# Fitting an antibody to a helical face of ParE

How does an antibody grip a surface that is both greasy and charged? On this largely helical face of the plasmid stabilization protein ParE, isoleucines and aromatic rings lie among acids and lysine. Covering the former can pay, but burying charge without a partner is costly. Every structure and binding effect here came from computation alone.

Target: MYRISITAQAQAEADAAYAWMYEHISPIFAEKWYQQLFENIETLTRHPNRCPIASESHKFPVEIRELLYGRSKHSKHRILFTVADDVVQILYVRHTARDEEES

Starting antibody Fv: VH: EVQLQESGPSLVKPSQTLSLTCSVTGDSVTRNGWSWIRKFPGNKLEYMGYISIFGSTDYHPSLKSRISITRDTSKNQHYLQLSSVTTEDTATYYCANNQLEYWGEGTLVTVSA VL: DIVLTQSPATLSVTPGDSVSLSCRASQSVSDFLHWYQQKSHESPRLLIKYAKTLASGIPSRFSGSGSGTDFTLSINSVETEDFGMYFCQQDHQLPITFGGGTKLEIK

Modelled complex:
């Protein structure tokens, strides 16, 4: 089992996304999004290498993987992380491209 | 699986404070936000308010001066207090998660002299 | 406050009929409109979330449509277990509000 470590950058990005959704989408939706974000992050304590390597991984000194989170067009985000020894370090939480699809 | 159960008095006198407890099993009370809803005679539902996963609250404007929603992590419970009740507060009270997916069984509270 | 107006107030039908229940919002709620069933002596049960998404464990005869201000819950071939109250609820804006309900009863 892996331990989870969340960087200050990732936490700040999660909080900013929550605040934006609270104001522009729905307070209850934003709360559920935030809860589910951390539930999804916790799944990385097991088999984090199941997640594909992020397309921008080559720009980092370490291998970066992504977990897609959110099935709603309002809330699709990428959780970007790296694995070192027994630690999964959450680096960023970023909205996917705005092609709508998406969302 | 999350399960919710309301408890408290079934009869409250006017001007008193109605106090209800929601006991949560199958999850920690801090991992969800929690709501209180009531159903009046005549099948009208009113969303009373919630406590968020961060511990902040939001209340229906008509109740804001009389309502308090709190939680206790050591007991895995959350609470409703409604002060200065009148007979118009007679209703079945439900607790639920903030997405209103899991509901307690409800408890009828009658406000009567 | 966003007012949700449900119509009709009562529908009397025979098992096997297909029905549609209306919910109209006083201003746009986007797709943040949810549907609940409440049978006598039971708690509300989530049927449809976000206007169109069937909740877990809900039979496929239930479906939802609409966005913005006009929403419909449809039941294809009503079964005897479907009789009861149906409510819409929005959480696009605080305060969260419910509609007044539609009673589905046996003819």
């Amino acid at each position: 089992m892996y331990r989870i470590s969340i960087t200050a950058q990732a936490q700040a990005e999660a909080d900013a996304a929550y605040a934006w959704m609270y104001e522009h989408i729905s307070p209850i939706f934003a709360e559920k999004w935030y809860q589910q974000l951390f539930e999804n992050i916790e799944t990385l304590t097991r088999h984090p290498n199941r997640c594909p390597i992020a397309s921008e991984s080559h720009k980092f000194p370490v291998e970066i993987r992504e977990l897609l989170y959110g099935r709603s067009k309002h809330s699709k985000h990428r959780i970007l992380f790296t694995v070192a020894d027994d630690v999964v370090q959450i680096l960023y939480v970023r909205h996917t491209a705005r092609d709508e699809e998406e969302s | 699986e999350v399960q919710l159960q309301e408890s408290g008095p079934s009869l409250v006198k006017p001007s008193q404070t109605l106090s209800l407890t929601c006991s949560v099993t199958g999850d920690s009370v801090t991992r969800n936000g929690w709501s209180w809803i009531r159903k009046f005679p005549g099948n009208k539902l009113e969303y009373m308010g919630y406590i968020s996963i961060f511990g902040s609250t939001d209340y229906h404007p008509s109740l804001k001066s009389r309502i308090s929603i709190t939680r206790d992590t050591s007991k895995n419970q959350h609470y409703l207090q409604l002060s200065s009740v009148t007979t118009e507060d007679t209703a079945t009270y439900y607790c639920a998660n903030n997405q209103l997916e899991y509901w307690g069984e409800g408890t009828l509270v009658t406000v009567s002299a | 406050d966003i007012v949700l107006t449900q119509s009709p107030a009562t529908l009397s039908v025979t098992p096997g009929d297909s029905v549609s229940l209306s919910c109209r919002a006083s201003q746009s709620v986007s797709d943040f409109l949810h549907w609940y069933q409440q049978k006598s002596h039971e708690s509300p049960r989530l049927l449809i979330k976000y206007a169109k998404t069937l909740a877990s464990g809900i039979p496929s005869r239930f479906s939802g449509s609409g966005s913005g201000t006009d929403f419909t819950l449809s039941i294809n071939s009503v079964e005897t277990e479907d009789f009861g109250m149906y409510f819409c609820q929005q959480d696009h804006q605080l305060p969260i509000t419910f509609g007044g309900g539609t009673k589905l009863e046996i003819k």

Numbering is sequential along each chain. Antibody residues are marked heavy or light, and each candidate was compared with the parent, the best design so far.

## 1. Heavy Phe54Lys

Heavy Phe54Lys, in CDR-H2, was predicted to enhance affinity and became the parent. Phenylalanine had packed against target Tyr18 and Tyr34. Lysine kept both contacts and added a salt bridge to target Asp15, probably because its long hydrocarbon stem ends in a positive charge.

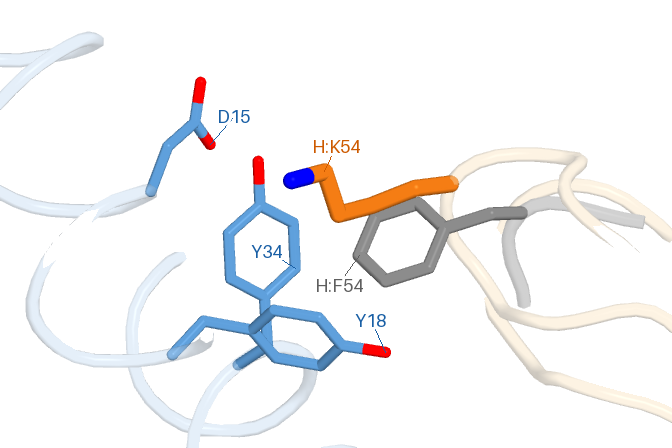
Heavy Phe54Lys beside target Asp15, Tyr18 and Tyr34, with the old side chain gray, the new orange and the target blue. Here and below, any dashes link polar atoms that lie close in one sampled model; the text goes by what most predictions agree on, which may be fewer bonds.

## 2. Light Tyr50Trp

After light Tyr50Trp, predicted affinity fell. This CDR-L2 tyrosine had only grazed target Phe29, and tryptophan merely brushed target Arg71. The larger ring found little to hold, while heavy Arg31 lost its backbone hydrogen bond to target Gln35.

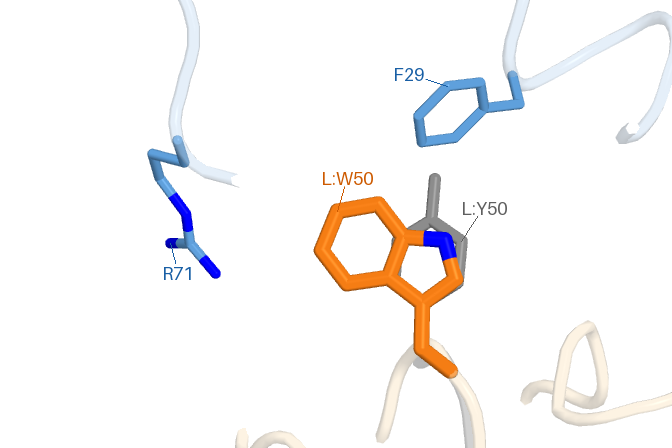
Light Tyr50Trp with target Phe29 and Arg71.

## 3. Heavy Ser52Lys + Ile53Arg + Lys54Ala + light Asp31Ser

Introducing heavy Ser52Lys + Ile53Arg + Lys54Ala + light Asp31Ser sharply lowered predicted affinity, leaving no reliable pose. Heavy Ile53 had packed against target Glu31, Tyr34 and Gln35, and alanine could not reproduce heavy Lys54's salt bridge. Either change might have hurt; the other positions had made only glancing contact.

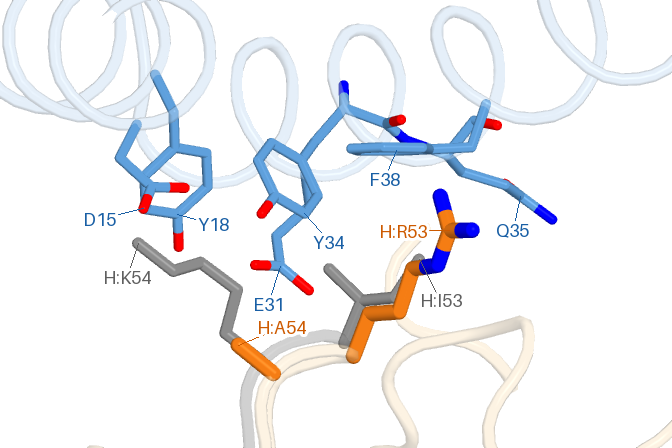
Heavy Ile53Arg + Lys54Ala on the parent's pose, near target Asp15, Glu31, Tyr34 and Gln35.

## 4. Heavy Ile53Thr + light Asp31Lys + Asp91Gly + Gln93Leu

For modelled binding, heavy Ile53Thr + light Asp31Lys + Asp91Gly + Gln93Leu was severely detrimental. Threonine offered less hydrocarbon than isoleucine. Glycine removed a CDR-L3 side chain that had rested on target Ile28, perhaps also loosening the backbone bonded to target Ser26. Without a dependable pose, the cause remained open.

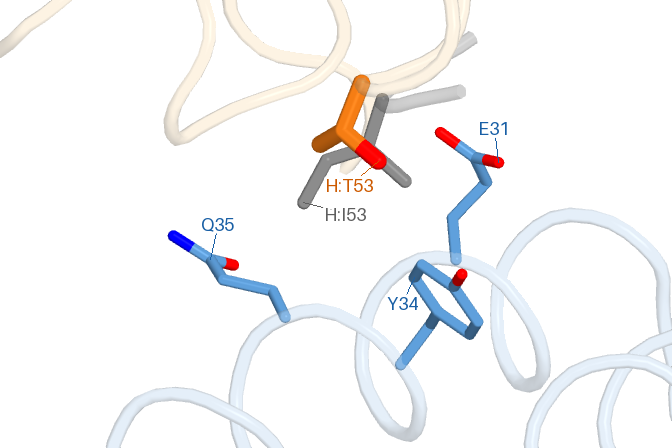
Heavy Ile53Thr on the parent's pose, with target Glu31, Tyr34 and Gln35.

## 5. Light Asp91Ala + His92Tyr

Versus the parent, light Asp91Ala + His92Tyr was predicted to bind far more weakly, and its placement was uncertain. Both original residues had hydrogen-bonded to the target, at Ser26 and the Ile25 backbone respectively. Shrinking one and enlarging its neighbor may have spoiled that fit.

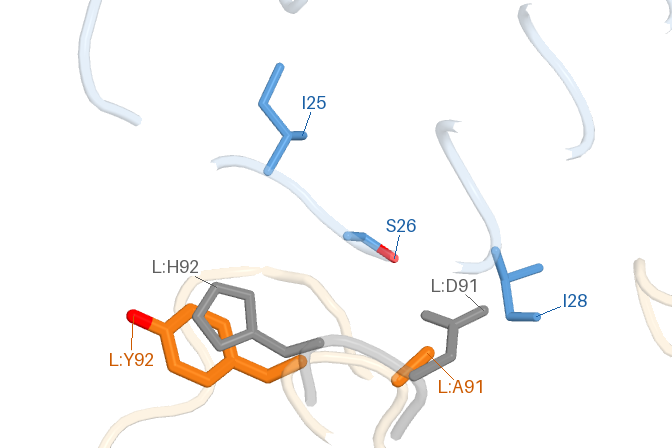
Light Asp91Ala + His92Tyr on the parent's pose, with target Ile25, Ser26 and Ile28.

## 6. Heavy Asn32Arg + Gln99Asp

Computationally, heavy Asn32Arg + Gln99Asp bound better and became the parent. In CDR-H3, aspartate gave up glutamine's packing on target Ile28 but formed a salt bridge with target Lys32. In CDR-H1, arginine traded a hydrogen bond to target Gln35 for packing, while approaching the like charge of that same lysine. The bridge plausibly helped, though neither mutation was tested alone.

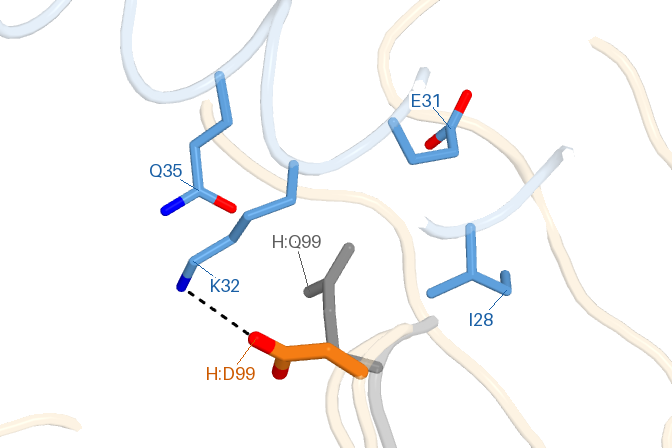
Heavy Gln99Asp with target Ile28, Glu31, Lys32 and Gln35.

## 7. Heavy Asp99Ser + light Asp91Ser

Heavy Asp99Ser + light Asp91Ser was predicted to lower affinity greatly. Serine could not sustain the bridge to target Lys32 and offered less surface to target Ile28. No convincing pose emerged to separate these effects.

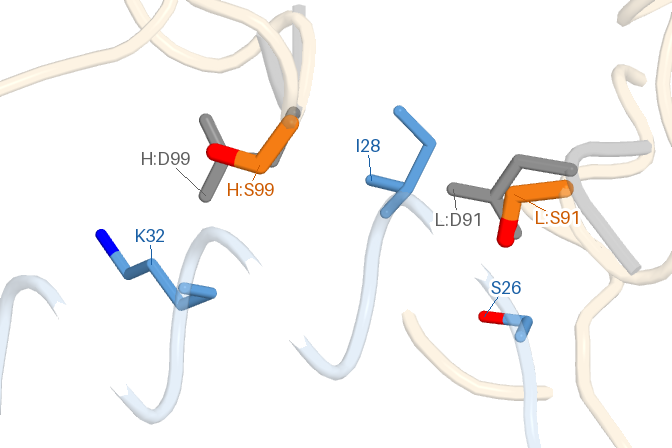
Heavy Asp99Ser + light Asp91Ser with target Ser26, Ile28 and Lys32.

## 8. Heavy Ile53Ser + light Phe32Leu

After heavy Ile53Ser + light Phe32Leu, computed affinity dropped steeply, with no trustworthy pose. The isoleucine had lain against target Glu31, Tyr34 and Gln35, and the CDR-L1 phenylalanine against target Ile25, Ser26 and Phe29. Trimming both probably sacrificed too much packing.

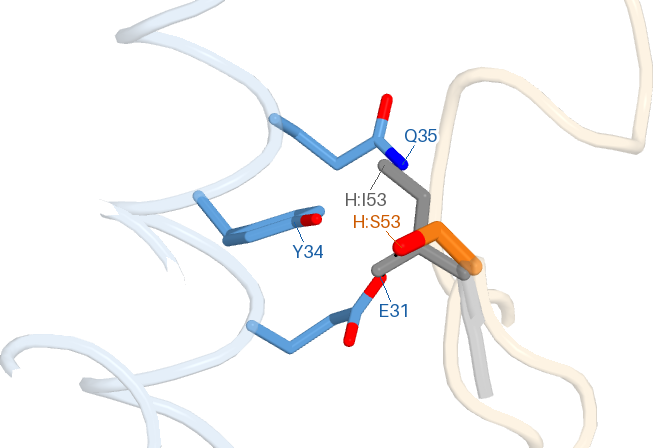
Heavy Ile53Ser with target Glu31, Tyr34 and Gln35.

## 9. Light Ile96Val

Introducing light Ile96Val left predicted affinity about the same, so the parent stayed. One carbon smaller, valine only skimmed target Ile28, where isoleucine had packed. This CDR-L3 position apparently tolerated a little slack.

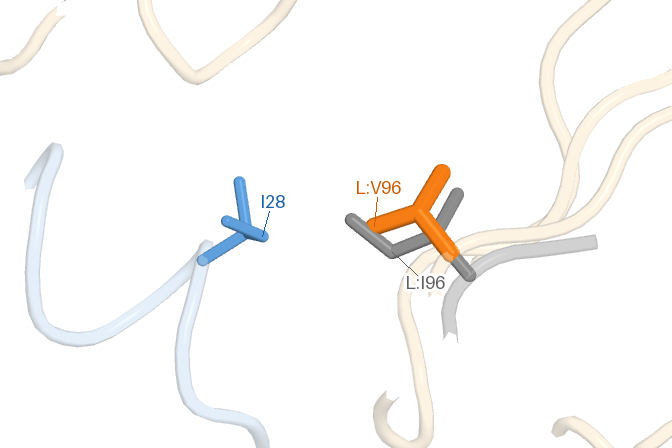
Light Ile96Val with target Ile28.

## 10. Heavy Asn98Ala + light His92Lys

For predicted binding, heavy Asn98Ala + light His92Lys was beneficial, and both mutations were kept. Alanine surrendered a hydrogen bond to target Glu31 and most contact with target Ile28. Lysine bonded to the target Ile25 backbone, which histidine by then only brushed. Heavy Arg32 also gained a salt bridge to target Glu39, and heavy Gly33 a backbone bond to target Glu31, so the benefit may have been distributed.

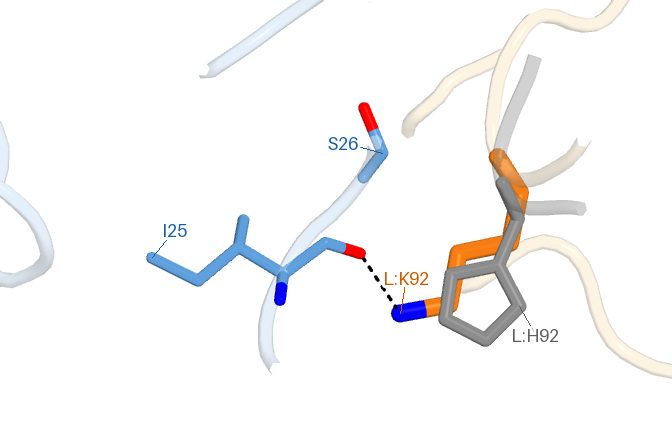
Light His92Lys with target Ile25 and Ser26.

## 11. Heavy Tyr50Asp + Ile53Leu + Ala98Leu + light Lys92Gly

Against the parent, heavy Tyr50Asp + Ile53Leu + Ala98Leu + light Lys92Gly was expected to bind much more weakly, and no credible pose remained. Aspartate replaced a ring packed on target Ile28 and Glu31, possibly setting acid against acid. The leucines reshaped other contacts around that glutamate, and glycine removed the side chain facing target Ile25.

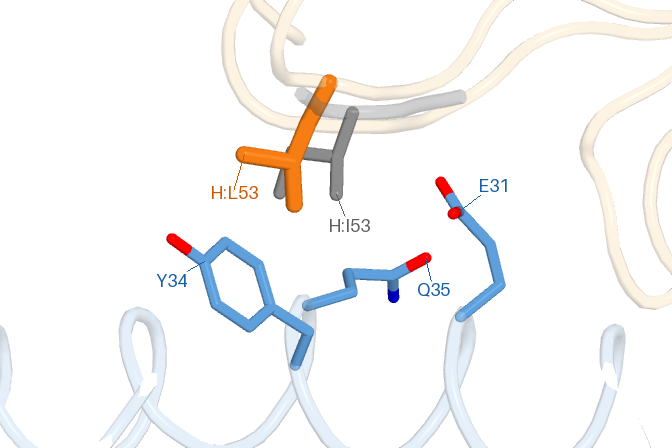
Heavy Ile53Leu on the parent's pose, with target Glu31, Tyr34 and Gln35.

## 12. Heavy Lys54Tyr + Ala98Ser

In the model, heavy Lys54Tyr + Ala98Ser bound far less favorably. Tyrosine hydrogen-bonded to target Asp15 and Tyr34, but lost the salt bridge and the packing on target Tyr18. Serine, like alanine, scarcely met the target. Together with the first candidate, this suggested that lysine suited heavy position 54 better than an aromatic ring.

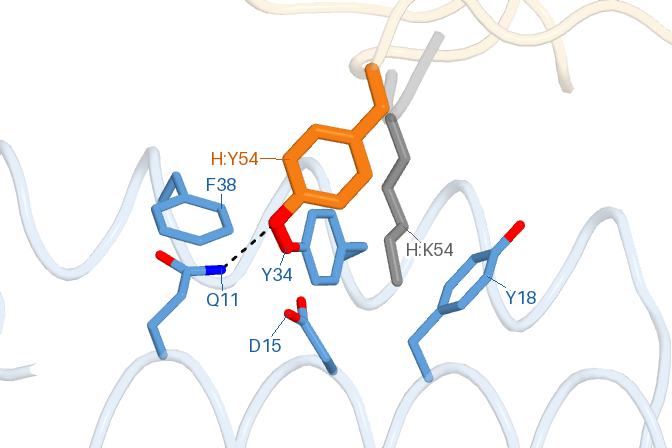
Heavy Lys54Tyr with target Asp15, Tyr18 and Tyr34.

## 13. Heavy Gly33Asn + Asp58Asn + light Tyr50Asp + Ile96Val

Heavy Gly33Asn + Asp58Asn + light Tyr50Asp + Ile96Val was predicted to enhance affinity and became the parent. Glycine had offered only a backbone bond to target Glu31. Heavy Asn33 packed on that residue, bonded to its backbone and also bonded to target Gln35.

Heavy Asn58 remained peripheral, light Asp50 made no steady contact, and light Val96 still packed on target Ile28. Heavy Tyr50 gained a hydrogen bond to target Glu31 as heavy Ile53 lost hold of it, and heavy Arg32 lost its salt bridge. The new amide network was a plausible contributor, but was never isolated.

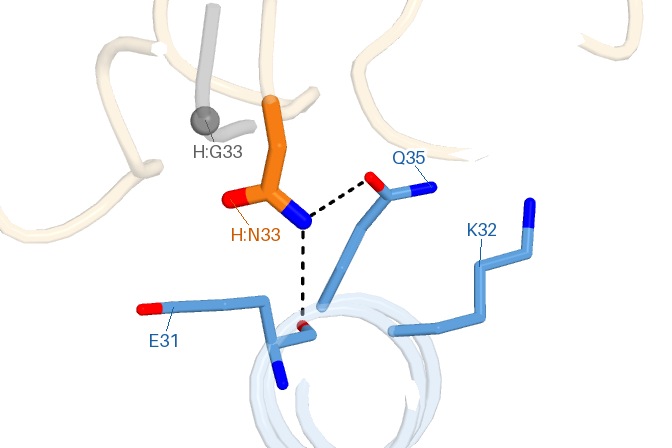
Heavy Gly33Asn with target Glu31, Lys32 and Gln35.

## 14. Heavy Asp99Asn + light Phe32Leu

After heavy Asp99Asn + light Phe32Leu, predicted affinity was essentially unchanged, and the parent stayed. Asparagine packed on target Lys32 without the salt bridge, while leucine only grazed target Ile25 and Ser26. The contacts did not explain this tolerance. It did cast suspicion on heavy Ile53Ser in candidate 8, although the parent had since changed.

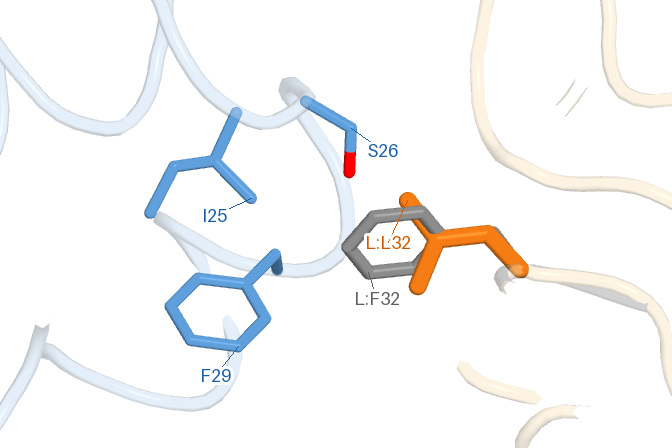
Light Phe32Leu with target Ile25, Ser26 and Phe29.

## 15. Light Phe32Gly + Leu94Arg

Introducing light Phe32Gly + Leu94Arg drastically reduced predicted affinity, and the pose became unreliable. Glycine removed the ring covering target Ile25 and Phe29. Arginine put charge where leucine had packed on target Pro27 and Ile28. Both plausibly mismatched this nonpolar patch.

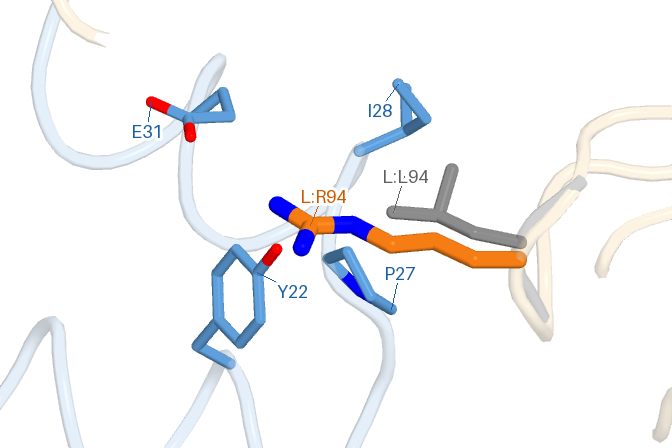
Light Leu94Arg on the parent's pose, with target Tyr22, Pro27, Ile28 and Glu31.

## 16. Heavy Arg32Tyr + Tyr50Met

For computed binding, heavy Arg32Tyr + Tyr50Met was strongly detrimental. The new tyrosine packed on target Gln35, as arginine had. Methionine still touched target Glu31 but lost the hydrogen bond to it and the packing on target Ile28, a likely cost. Heavy Glu101 also lost its salt bridge to target Lys32.

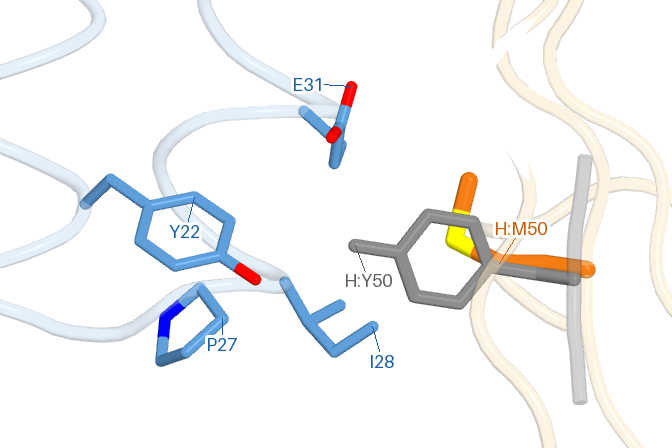
Heavy Tyr50Met with target Tyr22, Pro27, Ile28 and Glu31.

## What this target wants

Candidate 13 was the best design, with a confidently modelled interface and far better predicted binding than the start. It carried heavy Asn32Arg + Gly33Asn + Phe54Lys + Asp58Asn + Asn98Ala + Gln99Asp + light Tyr50Asp + His92Lys + Ile96Val.

Final Fv: VH: EVQLQESGPSLVKPSQTLSLTCSVTGDSVTRRNWSWIRKFPGNKLEYMGYISIKGSTNYHPSLKSRISITRDTSKNQHYLQLSSVTTEDTATYYCANADLEYWGEGTLVTVSA VL: DIVLTQSPATLSVTPGDSVSLSCRASQSVSDFLHWYQQKSHESPRLLIKDAKTLASGIPSRFSGSGSGTDFTLSINSVETEDFGMYFCQQDKQLPVTFGGGTKLEIK

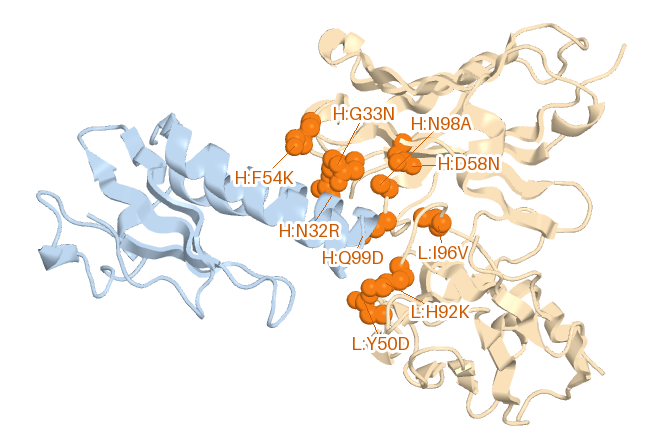
The final complex, with the target pale blue, the antibody pale orange and mutated side chains as orange spheres.

The predictions favored nonpolar cover over target Ile25, Pro27, Ile28 and Phe29, supplied by light Phe32, Leu94 and Val96, with light Asp91 and Lys92 hydrogen-bonding alongside. Around target Glu31 and Gln35, they favored polar partners that also pack: heavy Asn33 and Tyr50.

Target Tyr34 was met by heavy Ile53 and Lys54. That lysine was the only gain traced to a single mutation, although its bridge to target Asp15 was absent from the final model. Heavy Asp99 and Glu101 paired with target Lys32, and heavy Arg31 with target Glu42, though neither the heavy Asp99 nor the heavy Arg31 bridge appeared essential.

The predictions argued against tryptophan at light 50, aromatics at heavy 54, and stripping or charging the nonpolar cover. They also favored leaving heavy Tyr50, heavy Ile53 and light Asp91 alone: every candidate that altered one fared far worse, though always in company with other mutations.